User: A glutamate on a strand of the MliC family protein from Morganellaceae faces both chains of this antibody Fv. What surrounds it?

Target: MKVAFPDAKTAVMVYSDEIIVLKEAVAASGARYVGENFQLWSNGKNELNLASISEDDAVKGKVAEDKGRTCKLVK

Starting Fv: VH: EVQLQQSGAELVRPGALVKLSCKASGFDFTIYEMHWVKQRPEQGLELIGWILPFNGLTIYDPKFQDKASITADTSSNTAYLQLSSLTSEDTAVYYCARRLTSFLKYWGQGTTLTVSS VL: DIKMTQSPSSMSASLGESVTITCKASRDIDDYLSWYQQKPWKSPKTLIYYAKKLKDGVPSRFSGSGSGQDYSLTISSLESDDTATYYCLQFGSRPKTFGSGTKLELK

Predicted starting complex, target first:
Amino acid sequence: MKVAFPDAKTAVMVYSDEIIVLKEAVAASGARYVGENFQLWSNGKNELNLASISEDDAVKGKVAEDKGRTCKLVK
Amino acid sequence: EVQLQQSGAELVRPGALVKLSCKASGFDFTIYEMHWVKQRPEQGLELIGWILPFNGLTIYDPKFQDKASITADTSSNTAYLQLSSLTSEDTAVYYCARRLTSFLKYWGQGTTLTVSS
Amino acid sequence: DIKMTQSPSSMSASLGESVTITCKASRDIDDYLSWYQQKPWKSPKTLIYYAKKLKDGVPSRFSGSGSGQDYSLTISSLESDDTATYYCLQFGSRPKTFGSGTKLELK
Repeated sequence: MKVAFPDAKTAVMVYSDEIIVLKEAVAASGARYVGENFQLWSNGKNELNLASISEDDAVKGKVAEDKGRTCKLVK
Repeated sequence: EVQLQQSGAELVRPGALVKLSCKASGFDFTIYEMHWVKQRPEQGLELIGWILPFNGLTIYDPKFQDKASITADTSSNTAYLQLSSLTSEDTAVYYCARRLTSFLKYWGQGTTLTVSS
Repeated sequence: DIKMTQSPSSMSASLGESVTITCKASRDIDDYLSWYQQKPWKSPKTLIYYAKKLKDGVPSRFSGSGSGQDYSLTISSLESDDTATYYCLQFGSRPKTFGSGTKLELK
């Protein structure tokens, strides 16, 4: 999985050879991004959590029920 | 509610150019691929190509590379399909469809294009 | 480009029967395949995505199976409302490709 942040409000993820655009969403802490059926969440510690989110929950501004997978930045 | 509203039927002459529209509502237009699909009478579905409005990235099926031009206007949430050098082979119904992950979840109602002398 | 071979091109079946439609990809598409139903003069409607996942609101008599290059749509207990043309679509490789379609008619 590759992720880039072209600006502060946008994440772009390559997932299974598809480009997924995610936009900044409301979060109590860290940076949360939502696009399609995906939620990305960063707490600023070189970790990103990738979770599935229903389209309905995404539209309503809800946090994903799926606990997701935590990925570490490799560099 | 997600809606894709396509422009009305077109009757055009061979050799002309036409621009079909697909106005989106109910979702963030910038983040979803918008696909265009051709269906000739008594024929199957053919994917023309798609655009990602976020950055304008556009991918075409090679069959349509020299026929179609896909654009998007994020200020009006509208995707466009332009077809050039029209022939009778371009007579078809054209659909726009929005991707969700691995499938085309939402479809417009279709626009009928008739190319007639 | 991935070639999608869909078969049969048409079929007739009776109410209550079970039918199977197949799509074969020229390369492994890793379950990135969806199935669509289209009735005359209507937009296509999604039935199955990711090879086997039933879209919400679609009757459970529709099911998807297969993996790798070989995928199938099965319709059990056919109803008159199932008269339509069925298409697969692969998203596993670009350009994304539809199958040629299967026209299903009830006797």

Model: That is target E18. It forms salt bridges with R99 of the heavy chain (HC) and K96 of the light chain (LC). The target site also offers acidic D17, E36 and E55, a hydrophobic patch around I19 and V21, and basic K23. Numbering runs sequentially along each chain, without an antibody scheme. Every structure and outcome here is computed, with nothing measured in a lab.

User: What does the first step, HC Y32→A/T101→Q, do?

Model: Predicted affinity falls. HC Y32 rests against target E36, while HC T101 hydrogen-bonds to target E36 and N37 and touches F38. The variant has no reliable pose, so neither swap can be singled out. The starting Fv remains the baseline, the best design so far.

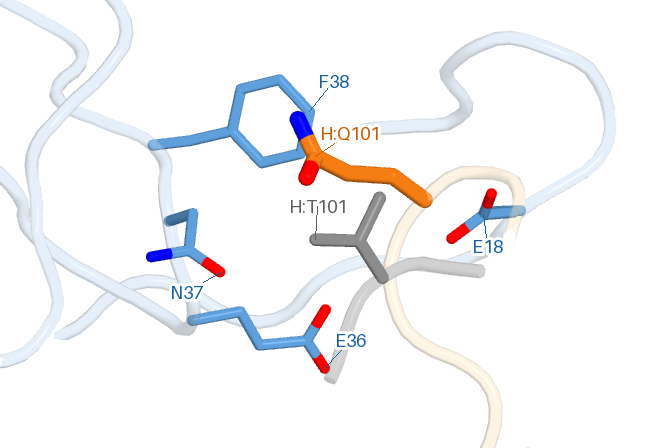
HC T101→Q, old side chain gray and new orange, with target E18, E36, N37 and F38 in blue. Here and below, any dashes link polar atoms that lie close in one sampled model; a bond that most other predictions lack is treated as absent in the text.

User: And HC Y32→L/R99→K with LC Y32→R/R94→T?

Model: This comes out behind in the prediction. HC R99 bridges target E18 and E36 and bonds to the I19 backbone, a network lysine may struggle to reproduce. With four swaps and no dependable pose, that is only a guess.

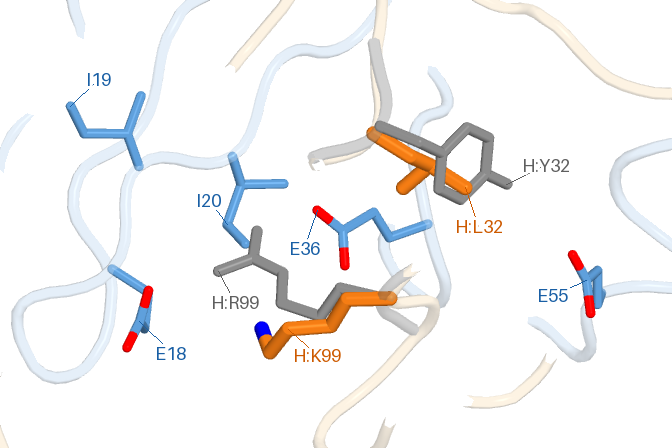
HC Y32→L/R99→K laid onto the earlier pose, near target E18, I19 and E36.

User: What about HC I31→D/Y32→N/L100→N with LC K96→E?

Model: It is less likely to bind, by the model, which cannot place it confidently. Three packing side chains become small and polar, and the LC lysine paired with target E18 becomes an acid that could repel it. Any of these might contribute.

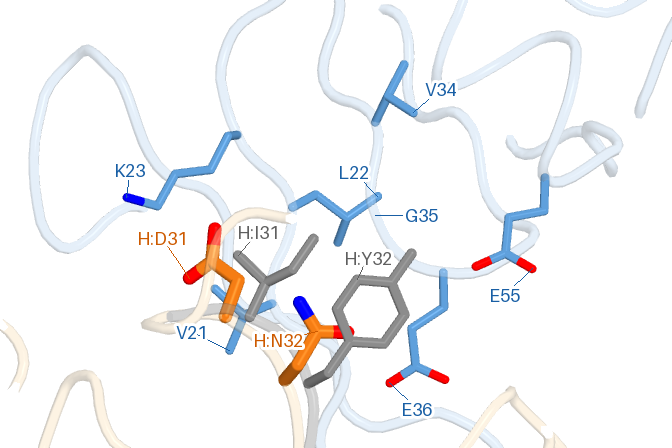
HC I31→D/Y32→N laid onto the earlier pose, near target V21, K23 and E36.

User: How does LC F91→I fare alone?

Model: It brings a predicted loss. The phenylalanine in CDR-L3 only grazes target E18, and the variant's pose is uncertain, so the contacts do not explain the result.

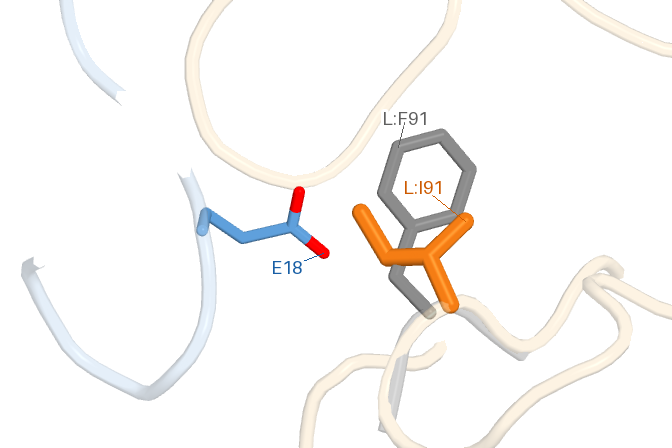
LC F91→I laid onto the earlier pose, beside target E18.

User: And LC Y32→M?

Model: Predicted affinity rises, and this becomes the baseline. The CDR-L1 tyrosine touches and hydrogen-bonds to target S16, whereas methionine finds no lasting contact at this stage. Elsewhere, LC R94 gains a hydrogen bond to the target D17 backbone and HC F54 leaves target P6. The benefit may come from a small resettling of the interface.

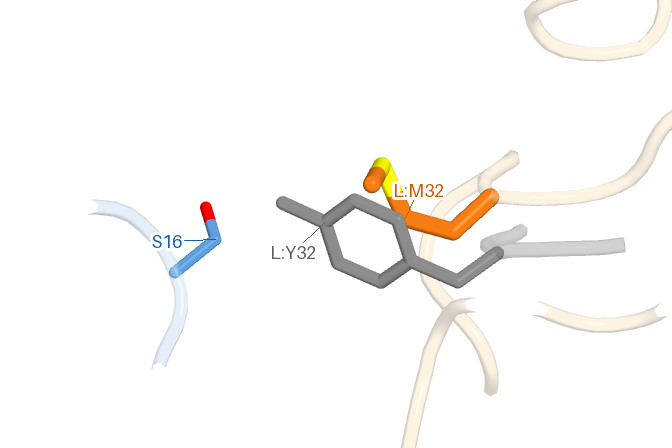
LC Y32→M beside target S16.

User: What happens with HC L100→I?

Model: The swap is predicted to be damaging. Isoleucine meets the same target residues as leucine, E36, N37 and E55, but HC T101 loses contact with target F38 and HC Y106 loses a hydrogen bond to target E55. Branching closer to the backbone may disturb the rest of CDR-H3.

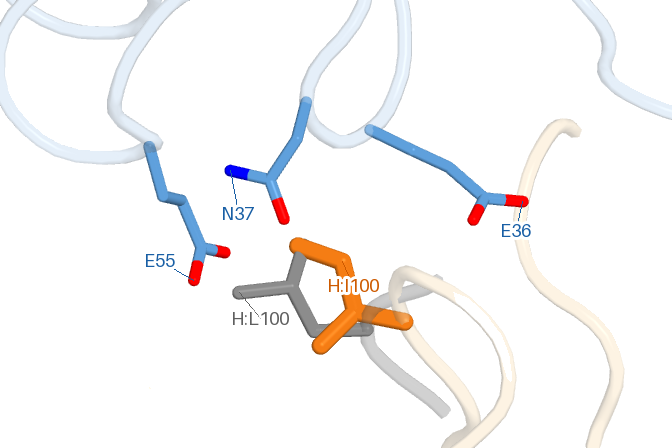
HC L100→I among target E36, N37 and E55.

User: How about HC E33→S?

Model: That is a predicted gain, and it carries forward. The CDR-H1 glutamate lies close to target E18, so neutral serine plausibly relieves repulsion in this setting. Serine holds no steady contact itself, but HC T101 now reaches target Y15 and HC Y106 leans on target E55.

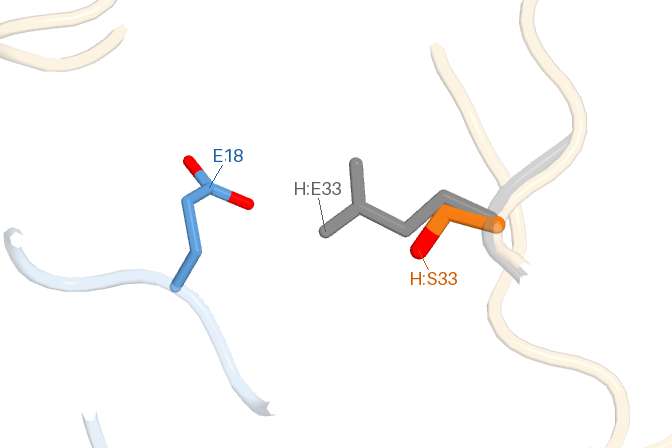
HC E33→S beside target E18.

User: What of HC S33→E/T101→S/S102→G with LC K96→R?

Model: The set comes out ahead in the prediction and becomes the baseline. HC S101 keeps threonine's contacts with target E36 and F38, gives up Y15 and N37, and hydrogen-bonds to E18. HC G102 also bonds to target E18, through its backbone, where serine had no stable partner. LC R96 trades lysine's salt bridge to target E18 for one to D17, whose backbone it also binds. HC D28 gains a salt bridge to target K23 and HC Y32 a hydrogen bond to target E55, while HC Y106 loses its hold there. LC R94 now leans on target D17 without its backbone bond.

The restored HC E33 only brushes the target, so the rearrangement around target E18 may make its charge acceptable. No single swap can take the credit.

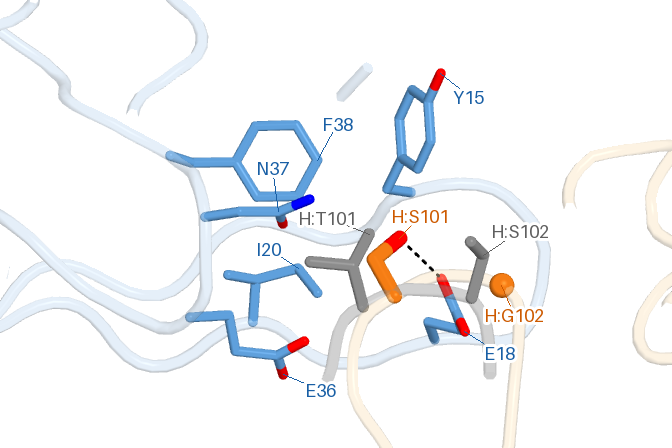
HC T101→S/S102→G with target Y15, E18, E36, N37 and F38.

User: What does LC F91→I do on this baseline?

Model: It is predicted to be tolerated, with no clear change, so the baseline stays. Isoleucine settles against target E18, which phenylalanine only skims. Hydrogen bonds are traded: HC S101 moves from target E18 to N37, LC Y50 picks up target E18, and HC Y106 replaces HC Y32 at target E55. The contrast with step four suggests that this swap depends on its surroundings.

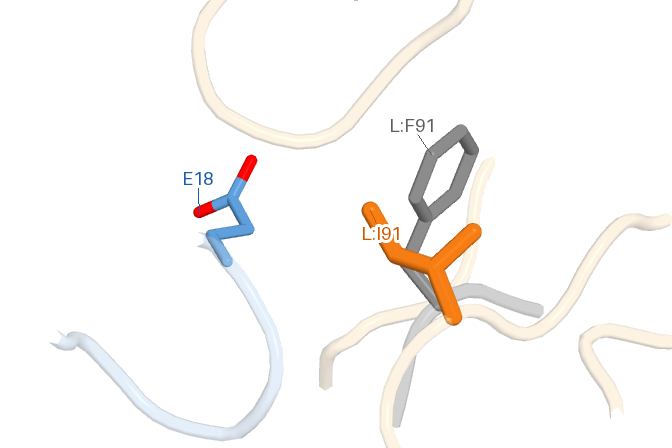
LC F91→I beside target E18.

User: And LC K55→Q/F91→I?

Model: The pair is more likely to bind, by the model, and both swaps join the baseline. LC I91 again sits against target E18, while neither lysine nor glutamine at LC position 55 holds the target. Since isoleucine alone is neutral, glutamine appears to make the difference, at least alongside it. The contacts do not show how.

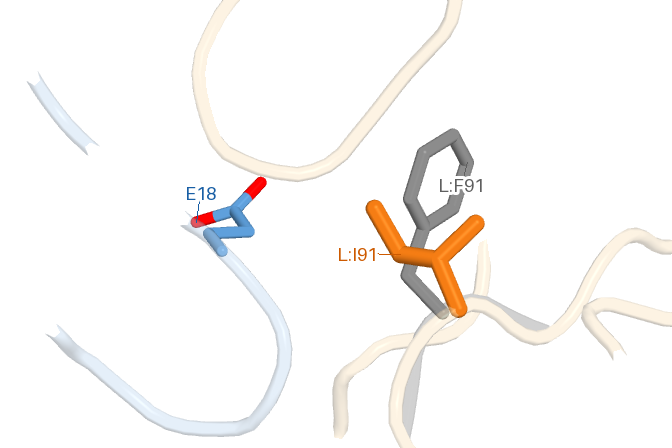
LC F91→I next to target E18.

User: What follows from HC R98→Y?

Model: Predicted affinity falls sharply. The CDR-H3 arginine forms a salt bridge with target E55, which uncharged tyrosine cannot replace. No trustworthy pose emerges, but losing that charge pair is the likely cause.

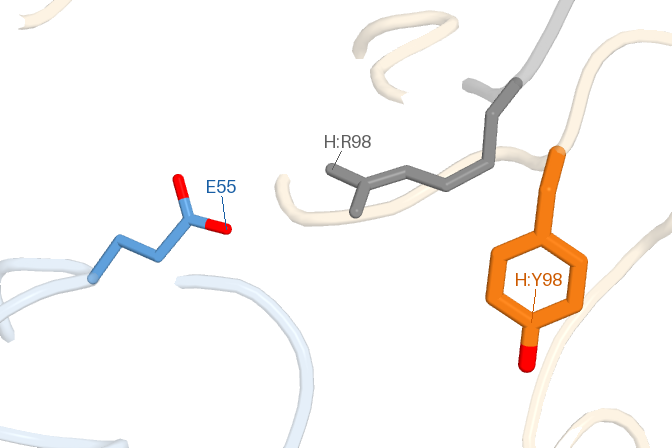
HC R98→Y beside target E55.

User: How about HC Y106→L with LC I91→W?

Model: This is a large predicted loss. Tryptophan hardly reaches target E18, where isoleucine packed, and leucine loses tyrosine's faint touch on target E55. HC S101 gains a bond to target N37, but HC D28 and T30 release target K23, and HC Y32 its bond to target E55. The bulky ring may shift the whole Fv, though neither swap is isolated.

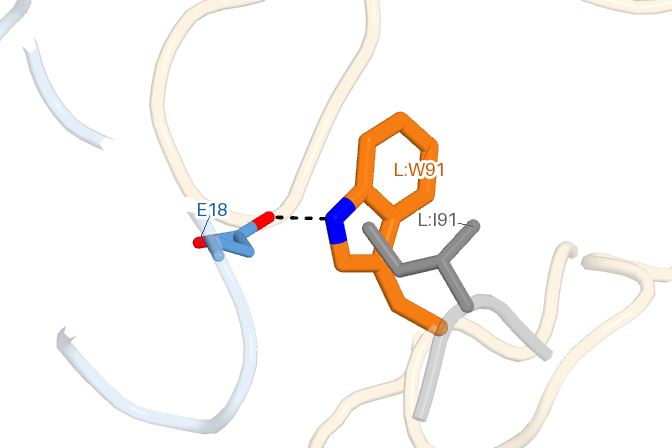
LC I91→W beside target E18.

User: And HC L100→E?

Model: It comes out far behind in the prediction. Leucine nestles against target E36, N37 and E55, whereas glutamate makes only glancing contacts, probably because the acids around it repel it. The same CDR-H1 bonds to target K23 and E55 disappear again.

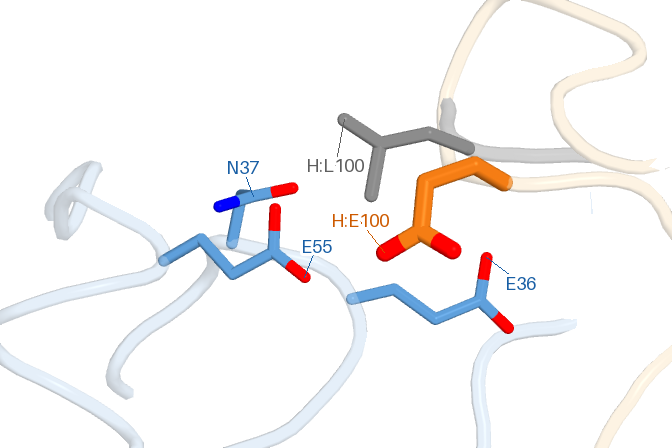
HC L100→E among target E36, N37 and E55.

User: What about HC Y32→A/E33→D with LC R94→K/R96→K?

Model: The model finds this much less likely to bind and gives no firm pose. In the baseline, both LC arginines pair with target D17, HC E33 bonds to the target I19 backbone, and HC Y32 meets target E36 and E55. The swaps preserve charge but remove a ring and alter reach and hydrogen bonding. Their separate effects are unknown.

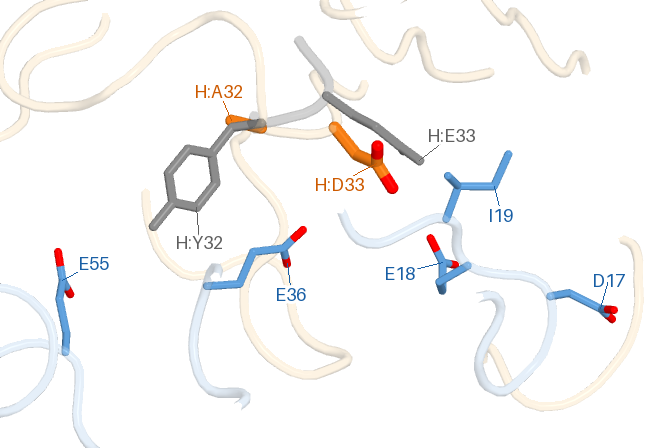
HC Y32→A/E33→D with target D17, E18, I19, E36 and E55.

User: How does HC L52→E fare?

Model: It is predicted to be severely damaging. The CDR-H2 leucine covers target I19 and V21, and glutamate keeps only I19. HC S101 gains a bond to target E36, but HC D28, T30 and I31 all lose target K23. Placing a charge against a hydrophobic patch probably costs too much in lost hydration.

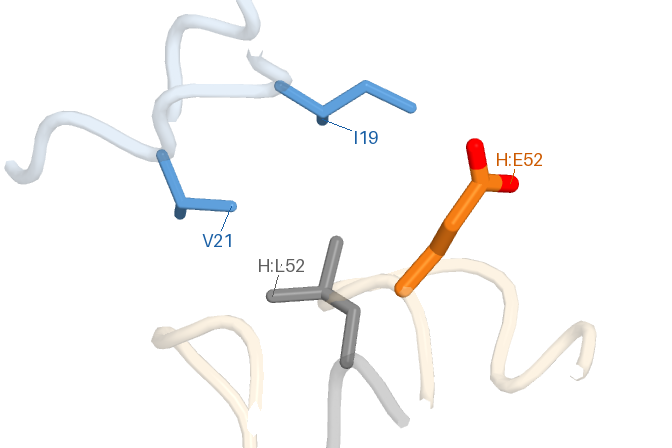
HC L52→E beside target I19 and V21.

User: And HC E33→R/G102→D with LC D30→Y/R94→Y?

Model: Predicted affinity drops steeply, leaving no credible pose. LC D30 has no regular partner, but HC E33, HC G102 and LC R94 engage target I19, E18 and D17 respectively. A new acid near target E18 and a lost salt bridge to D17 are plausible causes that this step cannot separate.

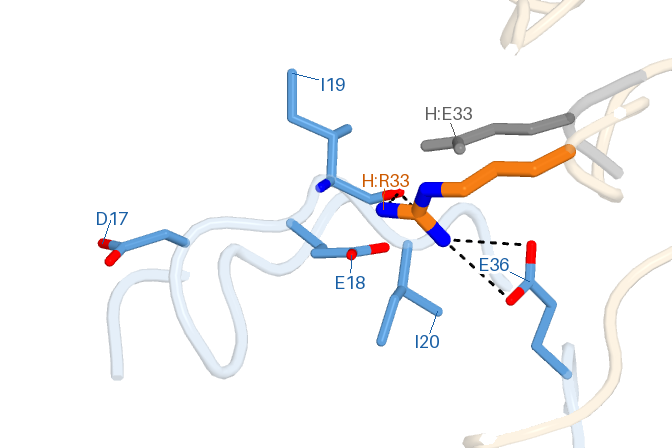
HC E33→R near target D17, E18, I19 and E36.

User: What does HC K105→F do?

Model: A large predicted loss follows. This CDR-H3 lysine shares target E55 with HC R98, and phenylalanine cannot form its salt bridge. The variant's placement is unresolved, but together with step eleven it suggests that both positive charges matter.

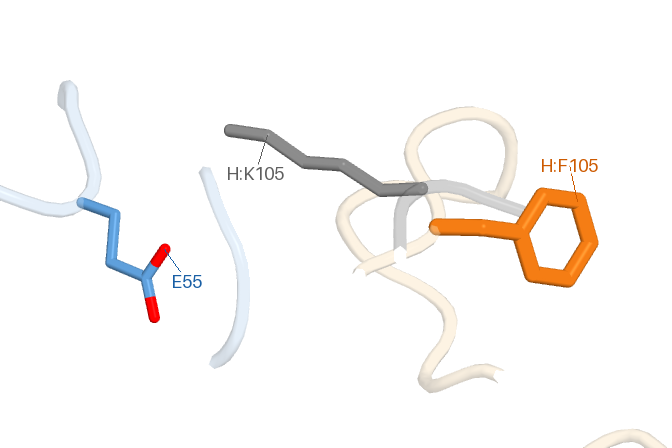
HC K105→F beside target E55.

User: And HC D28→Q?

Model: Predicted affinity is about level, and the baseline stays. Aspartate's salt bridge to target K23 dwindles to a light touch, and HC T30 loses its hydrogen bond there. These links therefore seem dispensable, and their loss alone probably does not explain the earlier large drops.

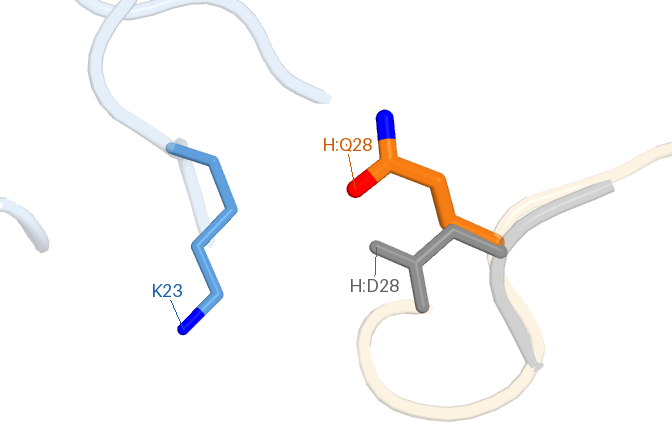
HC D28→Q beside target K23.

User: Which design is best overall?

Model: The baseline from step ten, which comes out far ahead of the start in the prediction and has a confidently modelled interface. It carries HC T101→S/S102→G and LC Y32→M/K55→Q/F91→I/K96→R, with HC E33 back as it began.

Its sequence: VH: EVQLQQSGAELVRPGALVKLSCKASGFDFTIYEMHWVKQRPEQGLELIGWILPFNGLTIYDPKFQDKASITADTSSNTAYLQLSSLTSEDTAVYYCARRLSGFLKYWGQGTTLTVSS VL: DIKMTQSPSSMSASLGESVTITCKASRDIDDMLSWYQQKPWKSPKTLIYYAKKLQDGVPSRFSGSGSGQDYSLTISSLESDDTATYYCLQIGSRPRTFGSGTKLELK

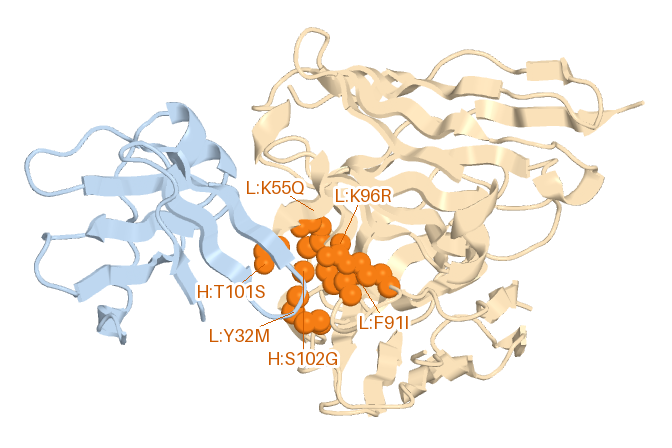
The whole final complex, target pale blue and binder pale orange, with side chains that differ from the start as orange spheres.

User: So what does this target want from a binder?

Model: The predictions favor positive side chains facing its acids: HC R98 and K105 at target E55, HC R99 between target E18 and E36, and LC R94 and R96 at target D17. Single swaps support the E55 pair most directly.

They also favor hydrophobic cover, with HC I31, L52 and F54 around target V21, and leucine at HC position 100. Around target E18, the best modelled arrangement combines hydrogen bonds from small HC S101 and G102 with packing from LC M32 and I91, although most of these arrive alongside other swaps. HC Y32 meets target E36 and E55, but is never changed alone.

What to avoid, by the model, is an acid at HC position 52 or 100, isoleucine at HC position 100, an aromatic ring replacing either positive partner of target E55, and possibly tryptophan at LC position 91. The preference at HC position 33 seems to depend on its neighbors, and the salt bridge to target K23 appears optional.